Biochemist: What surface does the binder cover on our target, a GreA/GreB family elongation factor from Paenibacillaceae?

Target: MNHSFMHQDAKSRLVDQLTYFDEEKINFLHQYLPEHNQKRRLVEKTLSDYSFFLKKLINNLNEEDLNARALIGSELELRFLEDDCSETFTIVFPHHADPGRNRISFLSPIGFQLLMTQSNQTYQLDIPSGEMSVKVEGIKFVHCDDKNENE

Starting 90-residue minibinder: DDDDSDSSSAEFRKLLSKIKSGKSGLVDAIIFLLFNTILDKEDIEELMKVVAKNKSAADEIKEYFENNSGLSRIIKKYLDYLEEYAEKNQ

Structure prediction before any mutation:
Amino acid sequence: MNHSFMHQDAKSRLVDQLTYFDEEKINFLHQYLPEHNQKRRLVEKTLSDYSFFLKKLINNLNEEDLNARALIGSELELRFLEDDCSETFTIVFPHHADPGRNRISFLSPIGFQLLMTQSNQTYQLDIPSGEMSVKVEGIKFVHCDDKNENE
Amino acid sequence: DDDDSDSSSAEFRKLLSKIKSGKSGLVDAIIFLLFNTILDKEDIEELMKVVAKNKSAADEIKEYFENNSGLSRIIKKYLDYLEEYAEKNQ
């Protein structure tokens, strides 16, 4: 069994994300955001910014920077300030979303607001009829793909 | 034609229509919208209001949230909104 967290494994996963967005972005947007509207433009800009950040991160990959911002594949520990309770969420691609296991698509309303958030910062998340204050207490890049393994 | 609804998809509108008509068994579609699609605050409020007016849909969503061991505070806020809105509109 390899290490539970390795720079080389993480780099491979992030390169896979960049490659996916470079090659499949148009098909992805057509599948999930087929209308050319404000939401699609926002996602396009966010993915562009995200890809640019990934390129810089991969070029100088270290554990501190890997876990500094919420990425697709990051596990976030959120403290809900109203209730002073903590819960863990993982940001995933849409096909891997499972709200009952706190796996939140980066395209979902909550997941999209959490993408690129910074560790140890407080954010206001939009919810029905208001906002909810959360503190991002920790970020850990995991890989949430259930490994239908290469051996 | 008033065709400037640029924040909601045709699939979203179809689901709203089904919920408004009182159809049941829609929990998976509602959960998919809440957690797998880009919805702005207005879309989420509209969806939750429509769900709250359909007792079958509201009961199904409540049961789904209550039966999931990892129920998040985020999901609980959605449930609280459902219950408050349903109470106020009766």

Structural biologist: A largely hydrophobic surface with charged edges. Binder helix 2 lies against target P99, the following loop meets target L33, K39 and L107, and helix 5 covers target F80, F89, I110 and P128. All structures and binding effects here are predicted, not measured.

Biochemist: Does T37→Y/N68→Y make the association less stable?

Structural biologist: Yes, it is predicted to be less stable. Both are loop substitutions. Y68 gains a backbone hydrogen bond from target G100, but Y37 only grazes the target, and binder I38 loses target L107. An added contact need not bring a net gain.

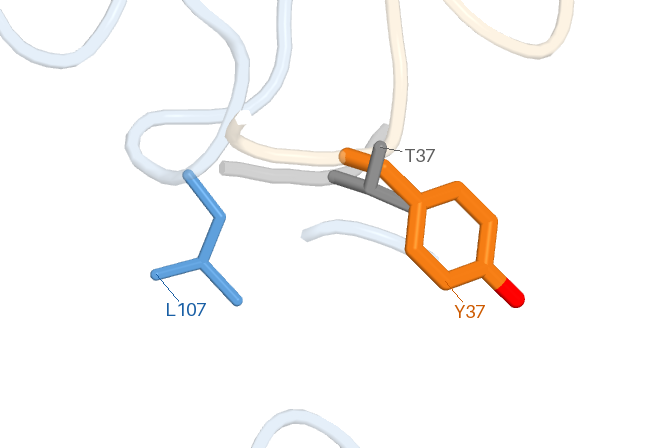
T37→Y near target L107, with the old side chain gray, the new one orange and target residues blue. Throughout, dashed lines are the polar contacts of just the one model drawn; a bond that most other predictions lack is treated as absent in the text.

Biochemist: Does L34→M/D43→E/L71→R improve binding over the parent, our best design so far?

Structural biologist: No, predicted binding declines, and the binder cannot be placed reliably. In the parent, helix 3's D43 pairs with target K39, while both leucines are marginal. Longer glutamate might fit that salt bridge poorly, but nothing isolates it.

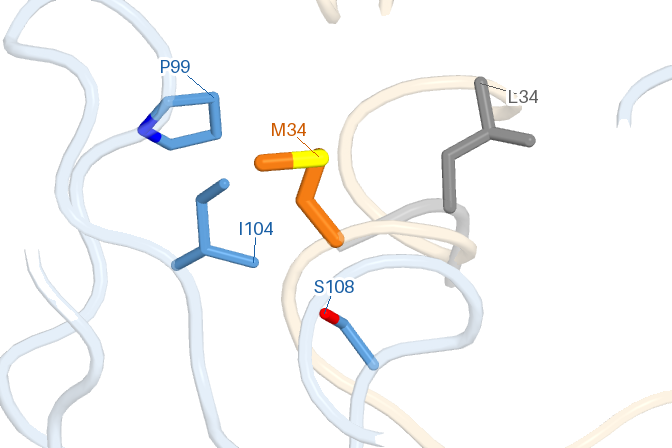
L34→M overlaid on the earlier pose, with target P99, I104 and S108.

Biochemist: Imagine only E45→K. How would affinity compare?

Structural biologist: Predicted affinity is lower, with no dependable pose. This reverses a charge on helix 3, but E45 has no stable target contact, so the contacts don't explain it.

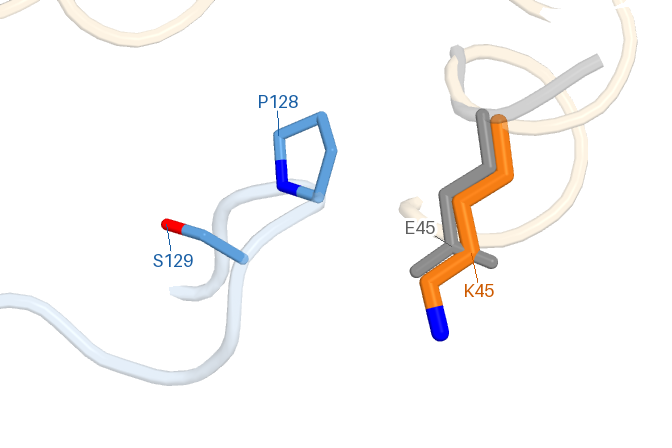
E45→K with target P128 and S129.

Biochemist: Does N68→R/L71→F destabilize the complex?

Structural biologist: Yes, in the prediction. In this loop, R68 only brushes target G100, and F71 stays as marginal to target E87 as leucine was. Binder S7 gains target P34, but I31 loses its hydrophobic contact with target P99.

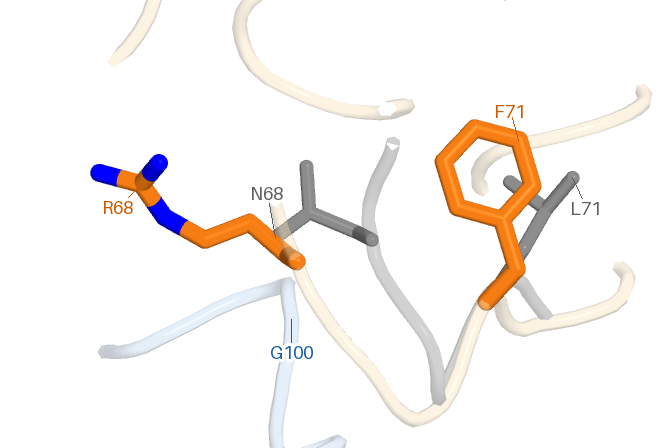
N68→R/L71→F with target G100.

Biochemist: Is binding better with Y78→F?

Structural biologist: No, computed binding is on a par, so the parent stays. This helix 5 ring keeps target P128 while losing I127, suggesting that the hydroxyl contributes little.

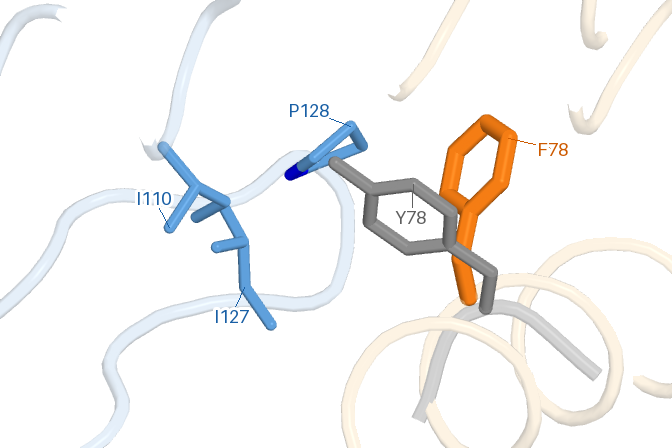
Y78→F with target I110, I127 and P128.

Biochemist: What would N36→S/T37→Q do to affinity?

Structural biologist: Predicted affinity rises, making this the parent. Both positions were only glancing contacts. Now S36, ending helix 2, forms a backbone hydrogen bond with target S105, and Q37 rests against target Y32. Binder F32 also gains target A97, although L39 and Y78 lose target P109 and I127, respectively. Smaller serine may let the helix settle closer, but neither substitution earns the credit alone.

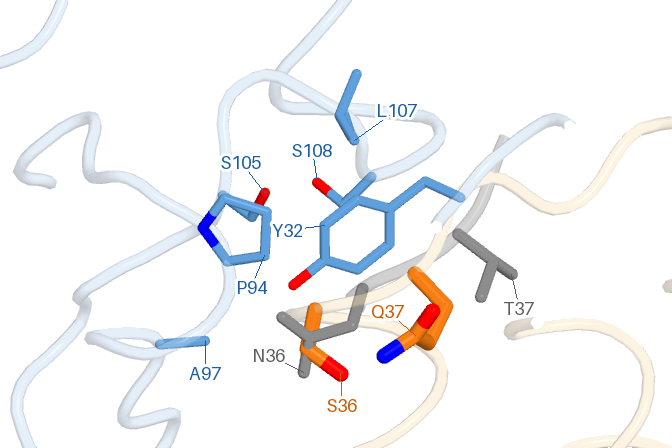
N36→S/T37→Q with target Y32, A97 and S105.

Biochemist: Is the association less stable with Y81→H?

Structural biologist: Yes, it is modelled as less stable. On helix 5, tyrosine lies against target P128 and S129 and hydrogen-bonds to the P128 backbone. Histidine keeps only S129, and binder K77 loses its salt bridge to target E82. A smaller, more polar ring probably covers the proline less well.

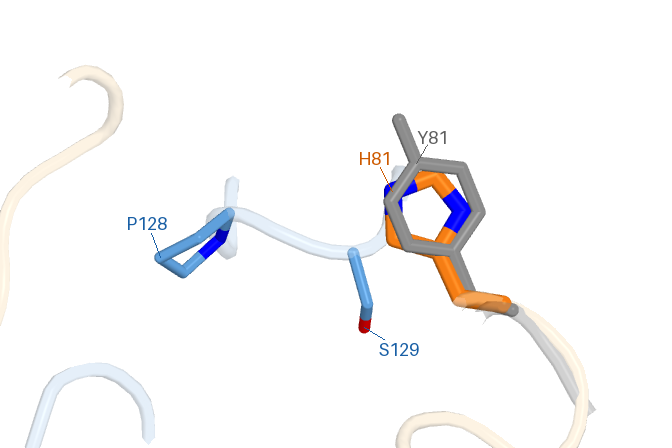
Y81→H with target P128 and S129.

Biochemist: Does L34→Q/I38→L/R73→Q improve binding?

Structural biologist: No, predicted binding declines sharply. Q34 stays peripheral. L38 trades target L33 for F112 and a backbone hydrogen bond with L107. On helix 5, neutral Q73 keeps its packing but forfeits the salt bridge to target D83. That lost charge is a plausible contributor, though not separable from the rest.

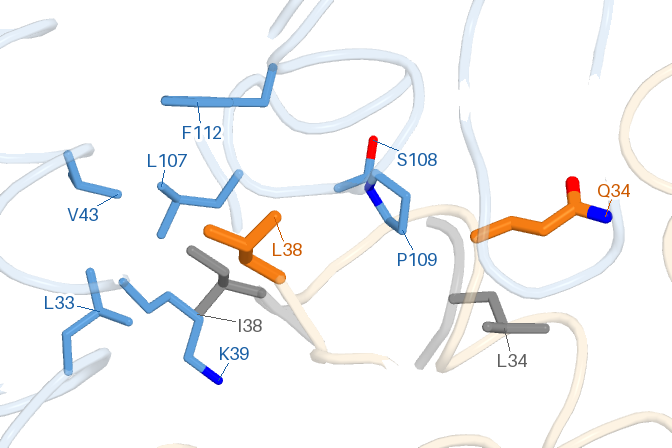
L34→Q/I38→L with target L33, K39, L107 and F112.

Biochemist: Suppose the change is F32→D/Y78→L. How does affinity compare?

Structural biologist: It is expected to be lower. Aspartate replaces helix 2's ring against target A97 with a charge, which seems ill suited to that nonpolar patch. L78 keeps target P128 and swaps I110 for I127. The hydrogen bond from binder S36 to target S105 also goes. Either substitution could be responsible.

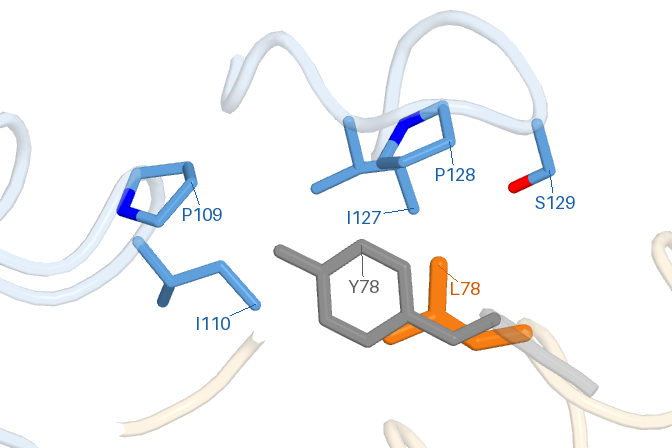
Y78→L with target I110, I127 and P128.

Biochemist: Does I38→S destabilize the association?

Structural biologist: No, it is predicted to become more stable, and this becomes the parent. Isoleucine lay against target L33, K39 and L107. Serine keeps L33 and L107 and now makes a backbone hydrogen bond with K39. I infer that a small, polar residue lets this loop seat better.

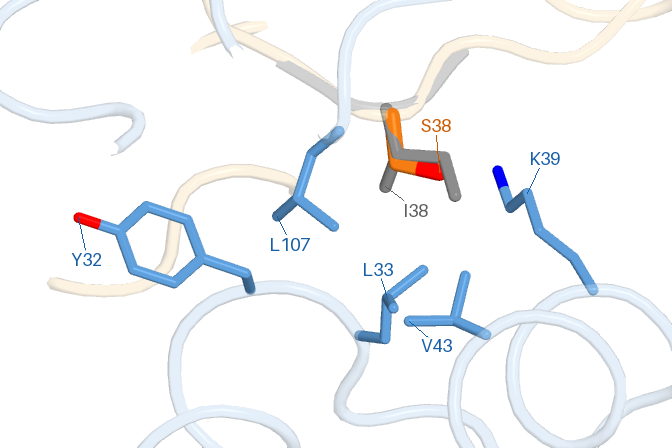
I38→S with target L33, K39 and L107.

Biochemist: Does D6→P/Q37→A/M48→A bind better than that parent?

Structural biologist: Yes, predicted binding improves, so all three are carried forward. P6, in the N-terminal loop, skims target Q31, and neighbouring S7 gains target P34. A37 drops a faint contact with target Y32, while position 48 on helix 3 has no steady contact either way. Binder S38 and R73 even lose some packing. Proline might stiffen the loop, but the contacts offer no clear explanation.

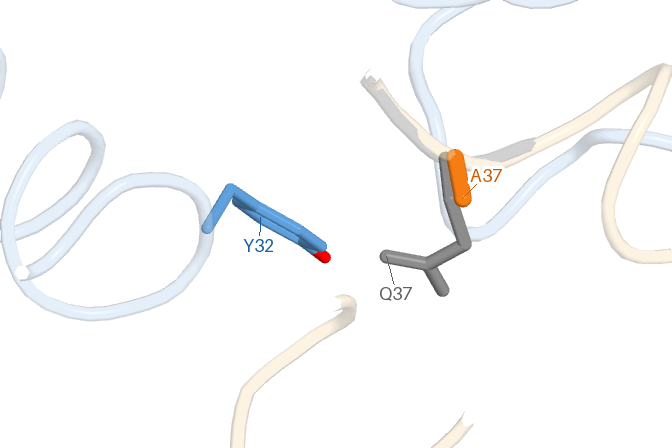
Q37→A with target Y32.

Biochemist: Picture S38→I/S72→Y/I74→L. What happens to affinity?

Structural biologist: Predicted affinity is far lower, and no trustworthy pose emerges. This undoes the favorable serine at 38. It also enlarges loop residue 72, which touched target F89, and reshapes helix 5's I74, which nestled among target F80, F89 and I110. Crowding is possible, but unconfirmed.

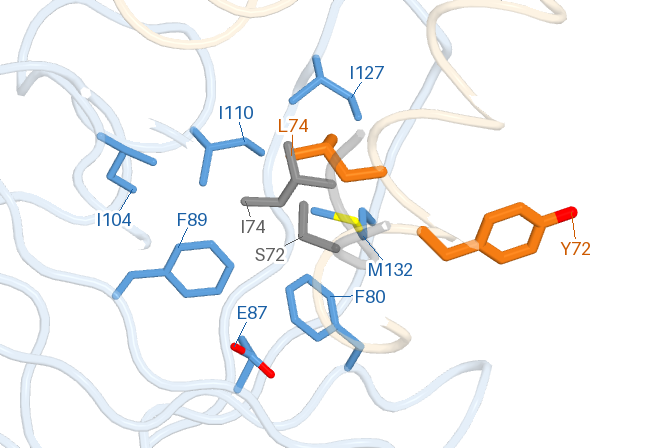
S72→Y/I74→L with target F80, F89 and I110.

Biochemist: Does I31→M/A37→L/S38→E make the complex less stable?

Structural biologist: Yes, far less stable by prediction, leaving the pose uncertain. The parent's I31 sits on target P99, and its small A37 and S38 lie beside target P109 and K39, respectively. Glutamate might seem a natural partner for lysine, but added bulk may not suit this loop. The substitutions can't be judged separately.

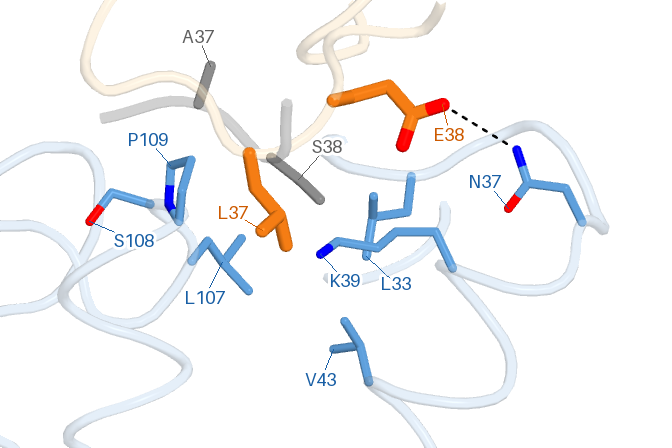
A37→L/S38→E with target L33, K39, L107 and P109.

Biochemist: Is binding improved by D1→N/D80→T?

Structural biologist: No, modelled binding is about level, and the parent stands. Neither the N-terminal residue nor this helix 5 position holds a target contact, before or after. Binder S8 loses its hydrogen bond to the backbone of target Y32, with little apparent cost.

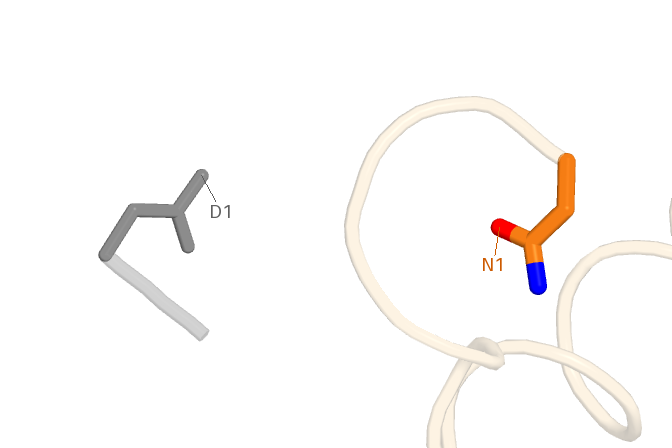
D1→N, with the old binder overlaid on the new pose and no target residue close enough to draw.

Biochemist: How would affinity compare with R73→K/I74→V/Y81→F?

Structural biologist: Predicted affinity is comparable, so the parent is kept. These helix 5 substitutions are conservative. K73 preserves the salt bridge to target D83 and the backbone hydrogen bond with E87. V74 loses target F80 but holds F89 and I110. F81 loses target S129 but, unlike histidine, keeps P128, suggesting that the hydrophobic ring matters more than the hydroxyl.

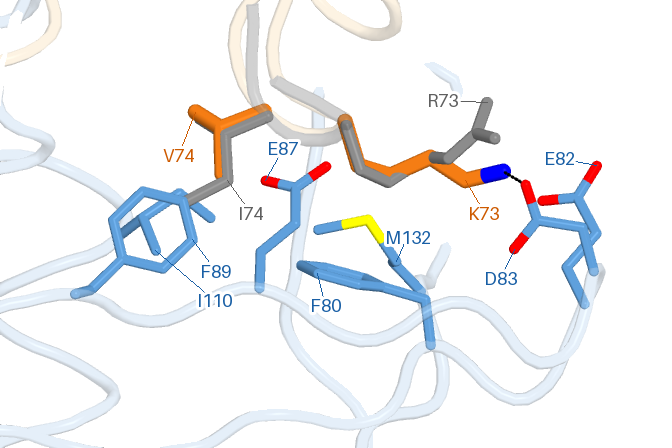
R73→K/I74→V with target F80, D83, E87, F89 and I110.

Biochemist: Does D2→K/S36→L/L39→V destabilize the association?

Structural biologist: Yes, the predicted loss is large, with no reliable placement. In the parent, D2 has no steady contact and loop residue L39 just grazes target P109. S36 lies near target P94, A97 and S105, where leucine may be too bulky, though that remains an inference.

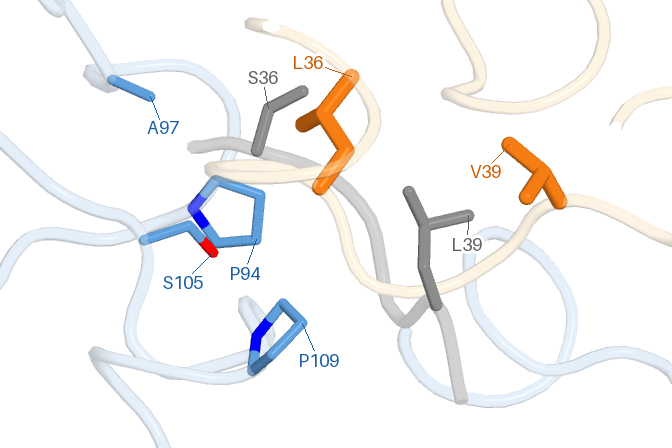
S36→L/L39→V with target P94, A97, S105 and P109.

Biochemist: Which design is best overall?

Structural biologist: The one carrying D6→P/N36→S/T37→A/I38→S/M48→A relative to the start. It is predicted to bind far better, with a confidently modelled interface.

Final sequence: DDDDSPSSSAEFRKLLSKIKSGKSGLVDAIIFLLFSASLDKEDIEELAKVVAKNKSAADEIKEYFENNSGLSRIIKKYLDYLEEYAEKNQ

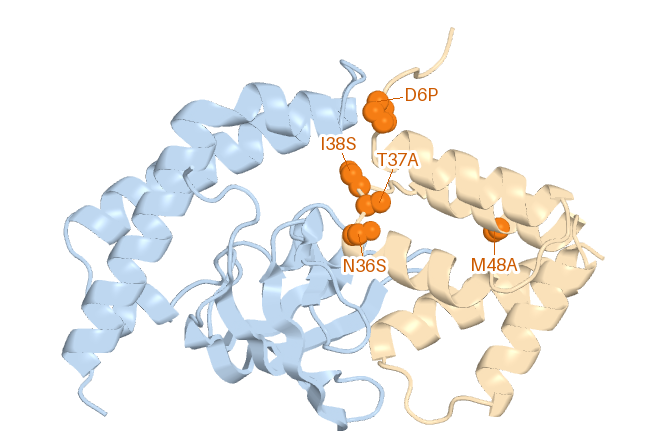
The final complex, with the target pale blue, the binder pale orange and side chains differing from the start as orange spheres.

Biochemist: So what does this target want from a binder?

Structural biologist: The predictions favor two hydrophobic patches. Binder I31, F32 and F35 cover target A97, P99 and I104. On helix 5, a branched aliphatic residue at 74 meets target F89 and I110, and tyrosine or phenylalanine at 78 and 81 covers target P128.

Around these, they favor complementary charges: arginine or lysine at 73 for target D83, K77 for target E82, and D40 and D43 for target K39. Small residues suit binder positions 36 to 38, with serine at 38 the best-supported gain because it appears as a lone substitution.

They disfavor histidine at 81 and lysine at 45. More tentatively, since these changes come in combinations, avoid bulk at 36, 38 or 72, an acid at 32, and losing the positive charge at 73.